# Mutating a minibinder against a tick lipocalin

A tyrosine on a β-strand marks this binding site, with isoleucines along the same strand and a proline in a nearby loop. The target is a putative lipocalin from Rhipicephalinae ticks, and the binder has 70 residues. Every structure and binding effect here is a computed best guess, not a measurement.

Target sequence: MISVALFLCVLTVVKAGPRAPTTDYAEDSHFYAEQNLSVLIAIEEPLFVKQRNYKTNTTLTCLSATKIGDLGNNQYNYTLKARSGTINISYPVTMTANKTGNHTTYNAVIYKEDPDEPEMNHKIVTMNDNHTCFVLVRAKENSTHECFIVVTASSAKQDIPRRCQQVYDFYCPGNSTVLYNENCTA

Starting binder: DDDDDDEDDAAIEEVIDFWLQLYILRRAANGEEPLSPEEVARYRRLIRRYLKRHGDVSSDDVFKLLDEAQ

In silico complex, binder last:
Amino acid sequence: MISVALFLCVLTVVKAGPRAPTTDYAEDSHFYAEQNLSVLIAIEEPLFVKQRNYKTNTTLTCLSATKIGDLGNNQYNYTLKARSGTINISYPVTMTANKTGNHTTYNAVIYKEDPDEPEMNHKIVTMNDNHTCFVLVRAKENSTHECFIVVTASSAKQDIPRRCQQVYDFYCPGNSTVLYNENCTA
Amino acid sequence: DDDDDDEDDAAIEEVIDFWLQLYILRRAANGEEPLSPEEVARYRRLIRRYLKRHGDVSSDDVFKLLDEAQ
Repeated sequence: MISVALFLCVLTVVKAGPRAPTTDYAEDSHFYAEQNLSVLIAIEEPLFVKQRNYKTNTTLTCLSATKIGDLGNNQYNYTLKARSGTINISYPVTMTANKTGNHTTYNAVIYKEDPDEPEMNHKIVTMNDNHTCFVLVRAKENSTHECFIVVTASSAKQDIPRRCQQVYDFYCPGNSTVLYNENCTA
Repeated sequence: DDDDDDEDDAAIEEVIDFWLQLYILRRAANGEEPLSPEEVARYRRLIRRYLKRHGDVSSDDVFKLLDEAQ
């Protein structure tokens, strides 16, 4: 009797408590350690966008960002690169660090993805332990999470690490467009 | 002998739109006058000619081209 009652209480607590499916991971304090912008900014090698679940007005592929330098005032200069057909594009962007919700450390960057897009917050949702992949979400419309996965250039030909893929699949609805292929260069 | 020319033409137009919009934003940030429709048309032709001669194009290259054409 007591053993069965204790077992049921433990099972009930565990089943009632695990992973709320529609929580905002980007603002969940349990994941703040995975959302620290300083980890992303410290990366010097190019970062490639592997995939995203939202469409833009362009057909650009091979999207990458490479840090140029620290501008001070929580601003960082990056070179963005992209490809349209056989034409490679390169231009600078300023990314401004930001704190959203109750974050006490920087968790987001404000920047313009391309000339036709407004400046938006891009919040880190998660990263893997090796710091080779990051899931980001941009300003949502109609409660839809618009996300992308970035990976380090040195790991870009490999499959997306499990942590980033699992969180992306859970947090980021809809079909994805793959933006990286083996011919991409930074 | 391929239809790649049609795809390349679409890519060229996309890149022209990209560079022109980025240039317009830079002018606005610098307090410069908006471009007239005639200037836009001329700058599009300049960018198109430049892209046909060059494979990889940075914003610095395009902005220098357009600034010199003013």

The binder's first helix lies across the target's Ile87, Ile89, Tyr91 and Pro115, while a short binder strand pairs with target Asn88 and Ser90. All mutations are in the binder, and each mutant builds on, and is compared with, the best design so far.

1. What do F18W, L22Q, L25N and S59N do? The old Phe18, Leu22 and Leu25 surround target Pro115, and binder Ser59 pairs with the backbone of target Ser90. Predicted affinity decreases sharply. No reliable binding arrangement emerges, perhaps because two nonpolar contacts turn polar beside an enlarged ring.

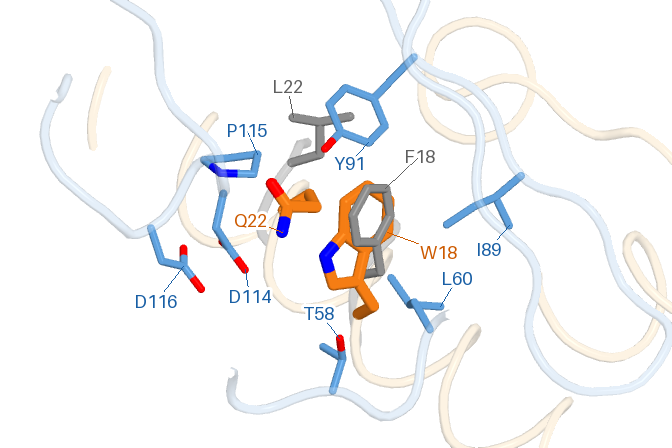
F18W and L22Q near target Tyr91 and Pro115, with old side chains gray, new ones orange and target residues blue. Only one of the repeated predictions is pictured each time, with dashes for its possible hydrogen bonds; only those that persist from model to model count as bonds in the text.

2. How about A11L, E14R, L51M and G55N? Binder Ala11 touches target Ser84, Glu14 hydrogen-bonds to target Thr59 and Ser84, and the other two graze target Ile87. The mutant is predicted to be deleterious. The binder shifts, and its Arg14 forms a salt bridge with target Asp116, which apparently cannot repay the lost hydrogen bonds and helix packing.

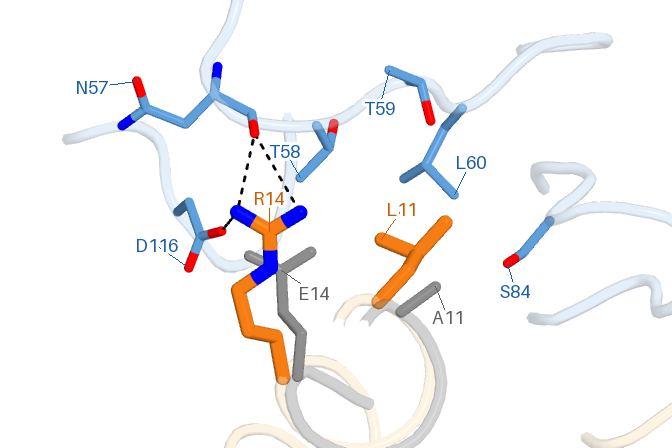
E14R and A11L near target Thr59, Ser84 and Asp116, with the old binder laid onto the new pose.

3. What follows from A11G, I12L, F18L and D56E? The original residues touch the target's Ser84, Ile87, Tyr91 patch and Asn88, respectively. The predicted effect is strongly negative. The binder cannot be placed with confidence; glycine may loosen the helix, though no mutation is isolated.

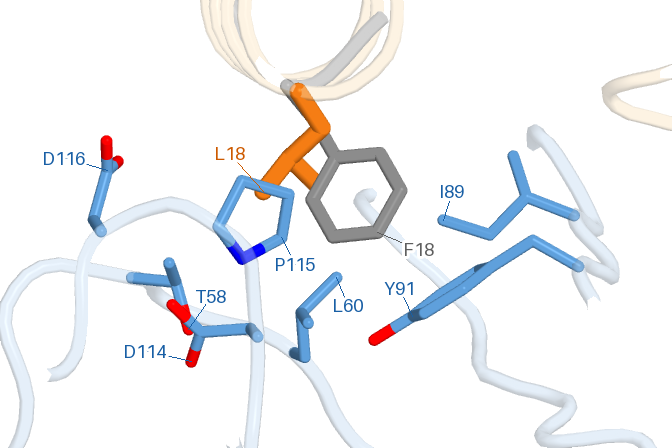
F18L among target Leu60, Ile89, Tyr91 and Pro115.

4. What happens with L25N, L51V and D60Q? Binder Leu25 rests on target Lys112 and Pro115, Leu51 brushes target Ile87, and binder Asp60 has no lasting contact. Predicted affinity increases, and all three are kept. The new Asn25 hydrogen-bonds to the backbone of target Pro115, while Val51, in the second helix, settles against target Ile87. Either contact could explain the gain.

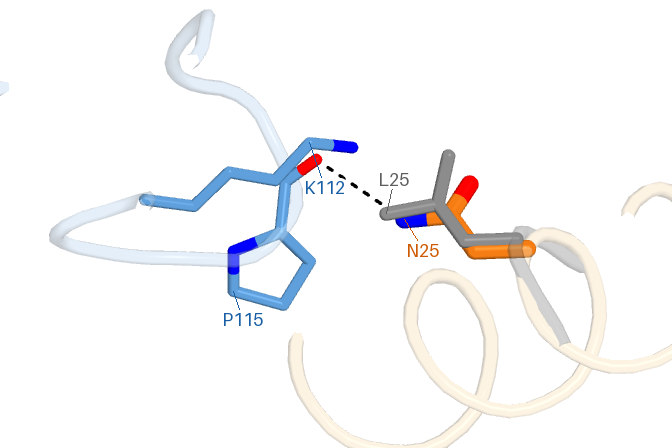
L25N beside target Lys112 and Pro115.

5. How do E14I, F18V, L22F and D56E fare? Binder Glu14 and Asp56 make hydrogen bonds, while Phe18 and Leu22 cover target Tyr91 and Pro115. The predicted effect is negative. Isoleucine cannot make glutamate's side-chain bonds to target Thr59 and Ser84, and the small Val18 reaches only target Pro115. Both losses probably contribute.

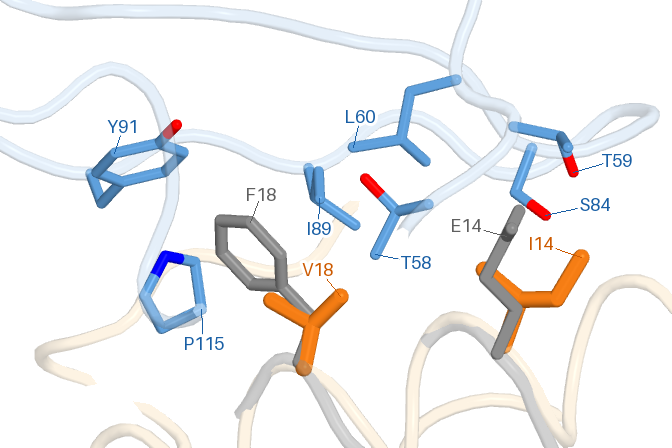
F18V and E14I near target Thr59, Ser84, Tyr91 and Pro115.

6. What about A11D, I12M, V15A and S59A? The old residues line the target strand, meeting its Ser84, Ile87, Ile89 and Ser90. Predicted affinity decreases. The shorter Ala15 no longer reaches target Ile87, and binder Val57 loses its backbone bonds to target Asn88 and Ser90, suggesting a looser grip on the strand.

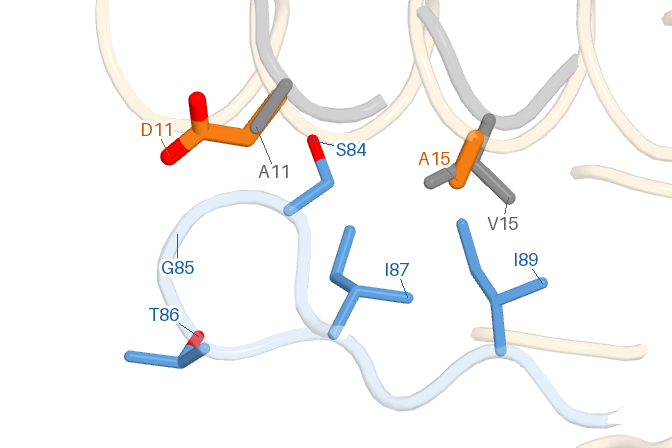
A11D and V15A along target Ser84, Gly85, Ile87 and Ile89.

7. Where do E14Y, N25I, G55N and S59Y lead? The replaced residues hydrogen-bond to the target backbone at Thr59, Pro115, Asn88 and Ser90, respectively. This set is predicted to be highly deleterious. No dependable complex forms, possibly because the tyrosines crowd the interface and isoleucine removes a hydrogen bond.

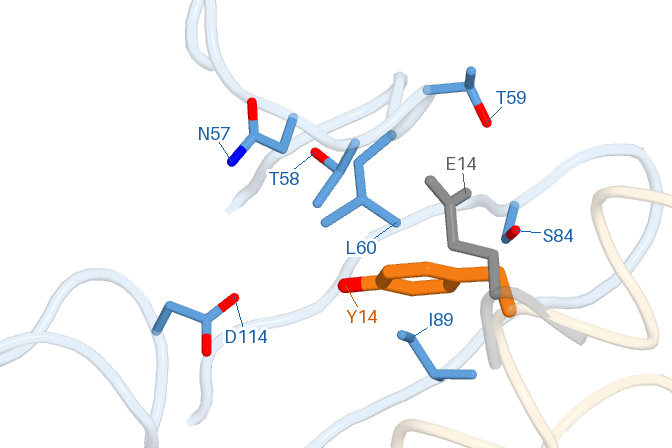
E14Y near target Thr58, Thr59 and Ser84.

8. What comes of F18L, Q21R, V51L and S58K? Binder Phe18 spans the target's Leu60, Ile89, Tyr91, Asp114 and Pro115; the others meet its Pro115, Ile87 and, faintly, Ser90. Predicted affinity decreases greatly. Although Arg21 gains a salt bridge to target Asp116, Leu18 covers less surface and Leu51 only skims target Ile87. Poorer packing may outweigh the charge pair.

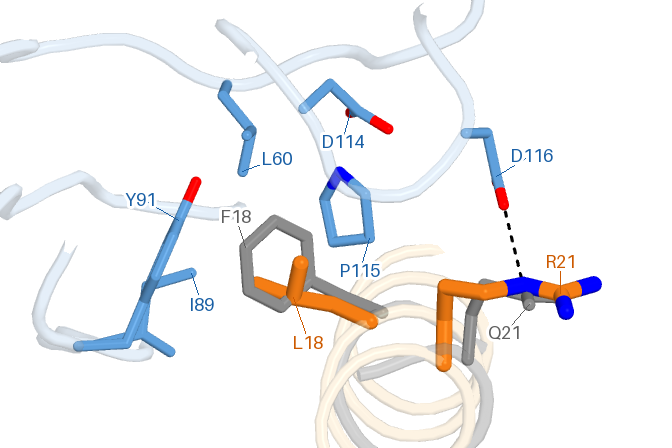
F18L and Q21R near target Tyr91, Pro115 and Asp116.

9. How does the binder respond to A11L, E14H and V15Y? Its Ala11 and Glu14 meet target Ser84, and its Val15 sits on target Ile87 and Ile89. The mutant is predicted to be neutral and is not kept. The binder moves, with His14 and Tyr15 both hydrogen-bonding to target Asp114 while Phe18 leaves target Leu60 and Ile89. Gains and losses seem to cancel.

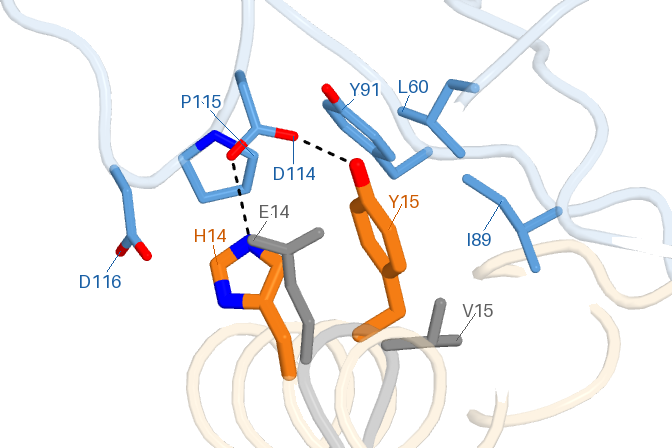
E14H and V15Y near target Tyr91, Asp114 and Asp116, with the old binder laid onto the new pose.

10. What do F18L and D56E do as a pair? Binder Phe18 fills the patch around target Tyr91, and Asp56 hydrogen-bonds to target Asn88. Predicted affinity is essentially unchanged, and neither is kept. That bond disappears, but Leu18 still touches target Ile89, Tyr91 and Pro115, which apparently suffices. Mutants 3 and 8 therefore probably suffer from their other mutations, or from the combinations.

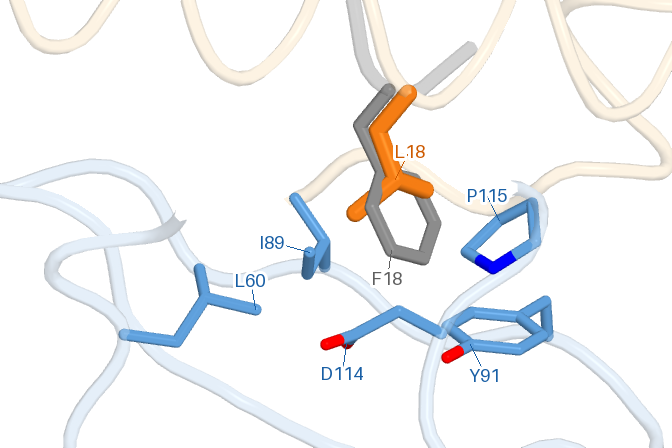
F18L against target Ile89, Tyr91 and Pro115.

11. And E14R, F18L, V57S and S58A? Binder Glu14 bonds to target Thr59, Phe18 covers target Tyr91, Val57 pairs with target Asn88 and Ser90, and binder Ser58 grazes the latter. The predicted effect is severely negative. No trustworthy placement remains. Serine favors strands less than valine and may weaken the pairing, while arginine may disrupt the bonds at binder position 14.

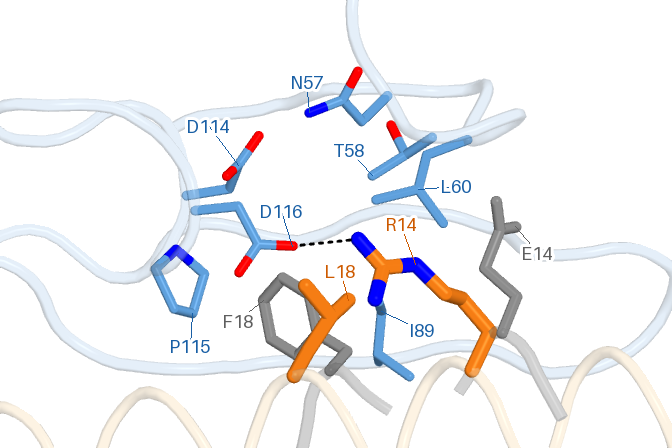
F18L and E14R near target Thr58, Leu60 and Asp116.

12. What is the effect of E14Q and G55A? Binder Glu14 hydrogen-bonds to target Thr59 and Ser84, and the loop residue Gly55 bonds to the backbone of target Asn88. The pair is predicted to be strongly beneficial and is carried forward. Those bonds survive, Gln14 adds packing against target Leu60, and binder Ala11 gains a backbone bond to target Ser84. A neutral amide may be easier to bury than a charge, and alanine may stiffen the loop; their shares cannot be separated.

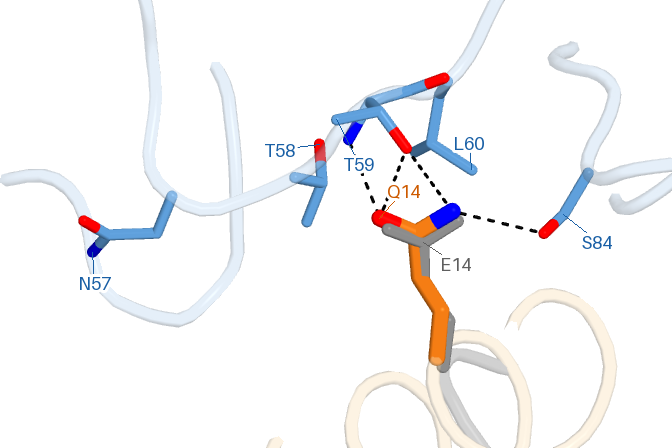
E14Q beside target Thr59, Leu60 and Ser84.

13. How do A11D, I12M, W19L and S58D play out? Binder Ala11 meets target Ser84, Trp19 lies on target Ile89 and Tyr91, and the others brush target Ile87 and Ser90. The predicted effect is positive, so all four stay. The Asp11 side chain hydrogen-bonds to target Ser84, and binder Gln60 now touches target Pro92, while Leu19 has no persistent contact. The new contacts may help, but A11D and I12M also appear in mutant 6, so context probably matters.

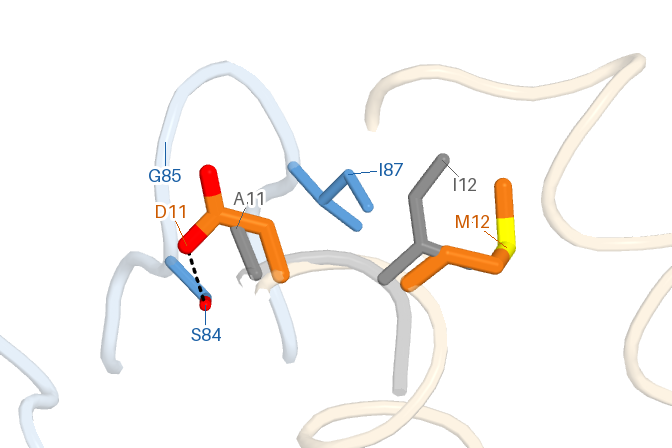
A11D and I12M beside target Ser84, Gly85 and Ile87.

14. What changes with Q21H and D56Q? Binder Gln21 leans on target Pro115, and Asp56 bonds to target Asn88. The predicted effect is neutral, leaving the best design so far in place. His21 gains a hydrogen bond to target Asp116 as Gln56 loses the one to target Asn88, plausibly an even trade.

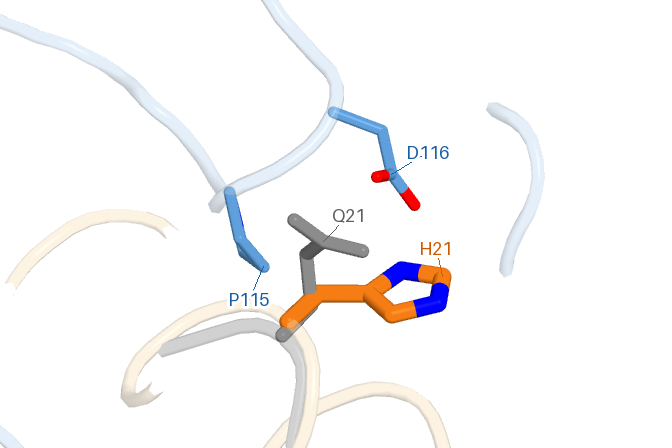
Q21H beside target Pro115 and Asp116.

15. What do V15F and V51A bring? Both valines press against target Ile87, and Val15 also meets target Ile89. Predicted affinity decreases. Phe15 keeps the same partners, but Ala51 hardly reaches target Ile87, and binder Gln60 leaves target Pro92. Alanine may be too small, or the ring may nudge its neighbors.

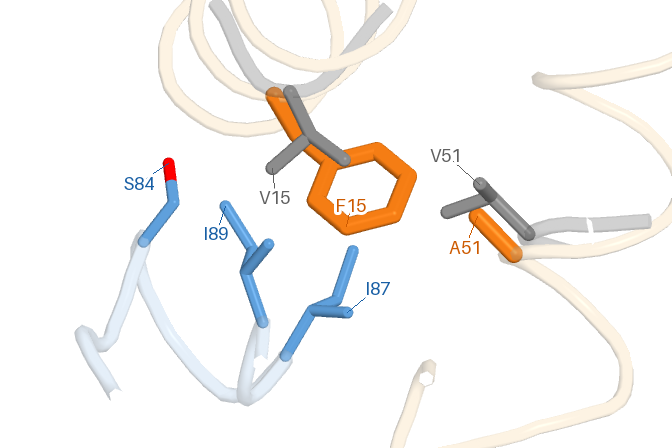
V15F and V51A near target Ile87 and Ile89.

16. What results from F18T, L22K, D58N and Q60E? Binder Phe18 and Leu22 cover target Tyr91 and Pro115, while the others lie by target Ser90 and Pro92. The mutant is predicted to be strongly deleterious. Thr18 touches only target Ile89, and Lys22 brings a charge to a largely nonpolar patch, both likely costs.

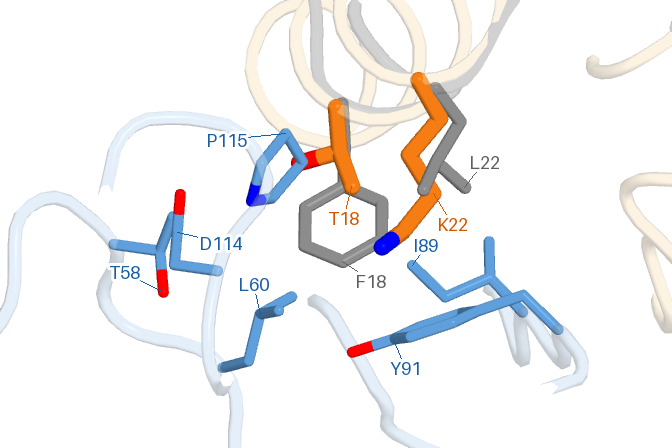
F18T and L22K near target Ile89, Tyr91 and Pro115.

The best design overall is mutant 13, which accumulates A11D, I12M, E14Q, W19L, L25N, L51V, G55A, S58D and D60Q. Its interface is modelled with confidence, and it is predicted to bind far better than the start.

Final binder: DDDDDDEDDADMEQVIDFLLQLYINRRAANGEEPLSPEEVARYRRLIRRYVKRHADVDSQDVFKLLDEAQ

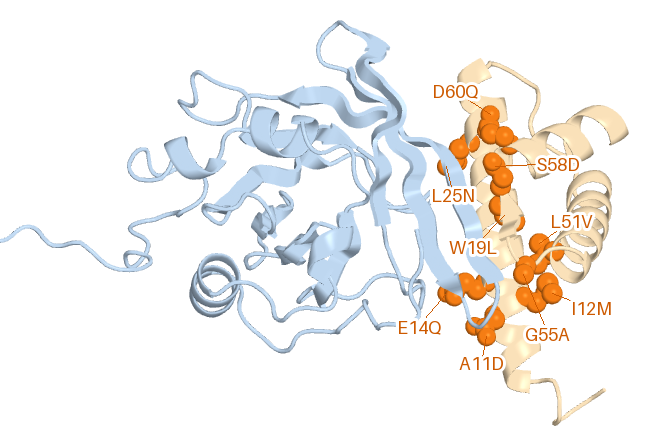
The final complex, with the target pale blue, the binder pale orange and side chains that differ from the start as orange spheres.

The predictions favor a nonpolar center over the target's Ile87, Ile89, Tyr91 and Pro115. The binder supplies it with valines at 15 and 51, leucine at 22 and phenylalanine at 18, where leucine can be tolerated. Tryptophan at 19 appears dispensable.

Around that center, they favor hydrogen-bonding side chains: binder Asp11 and Gln14 toward target Ser84, Gln14 also toward target Thr59, and Asn25 toward the backbone of target Pro115. Binder Ala55, Val57 and Ser59 hold target Asn88 and Ser90 through backbone bonds, while position 56 accepts several polar residues.

Because the mutations come in groups, the warnings are inferences. The predictions argue against small or polar residues in the center, arginine or tyrosine at binder position 14, and anything that loosens the strand pairing or gives up packing for a salt bridge to target Asp116.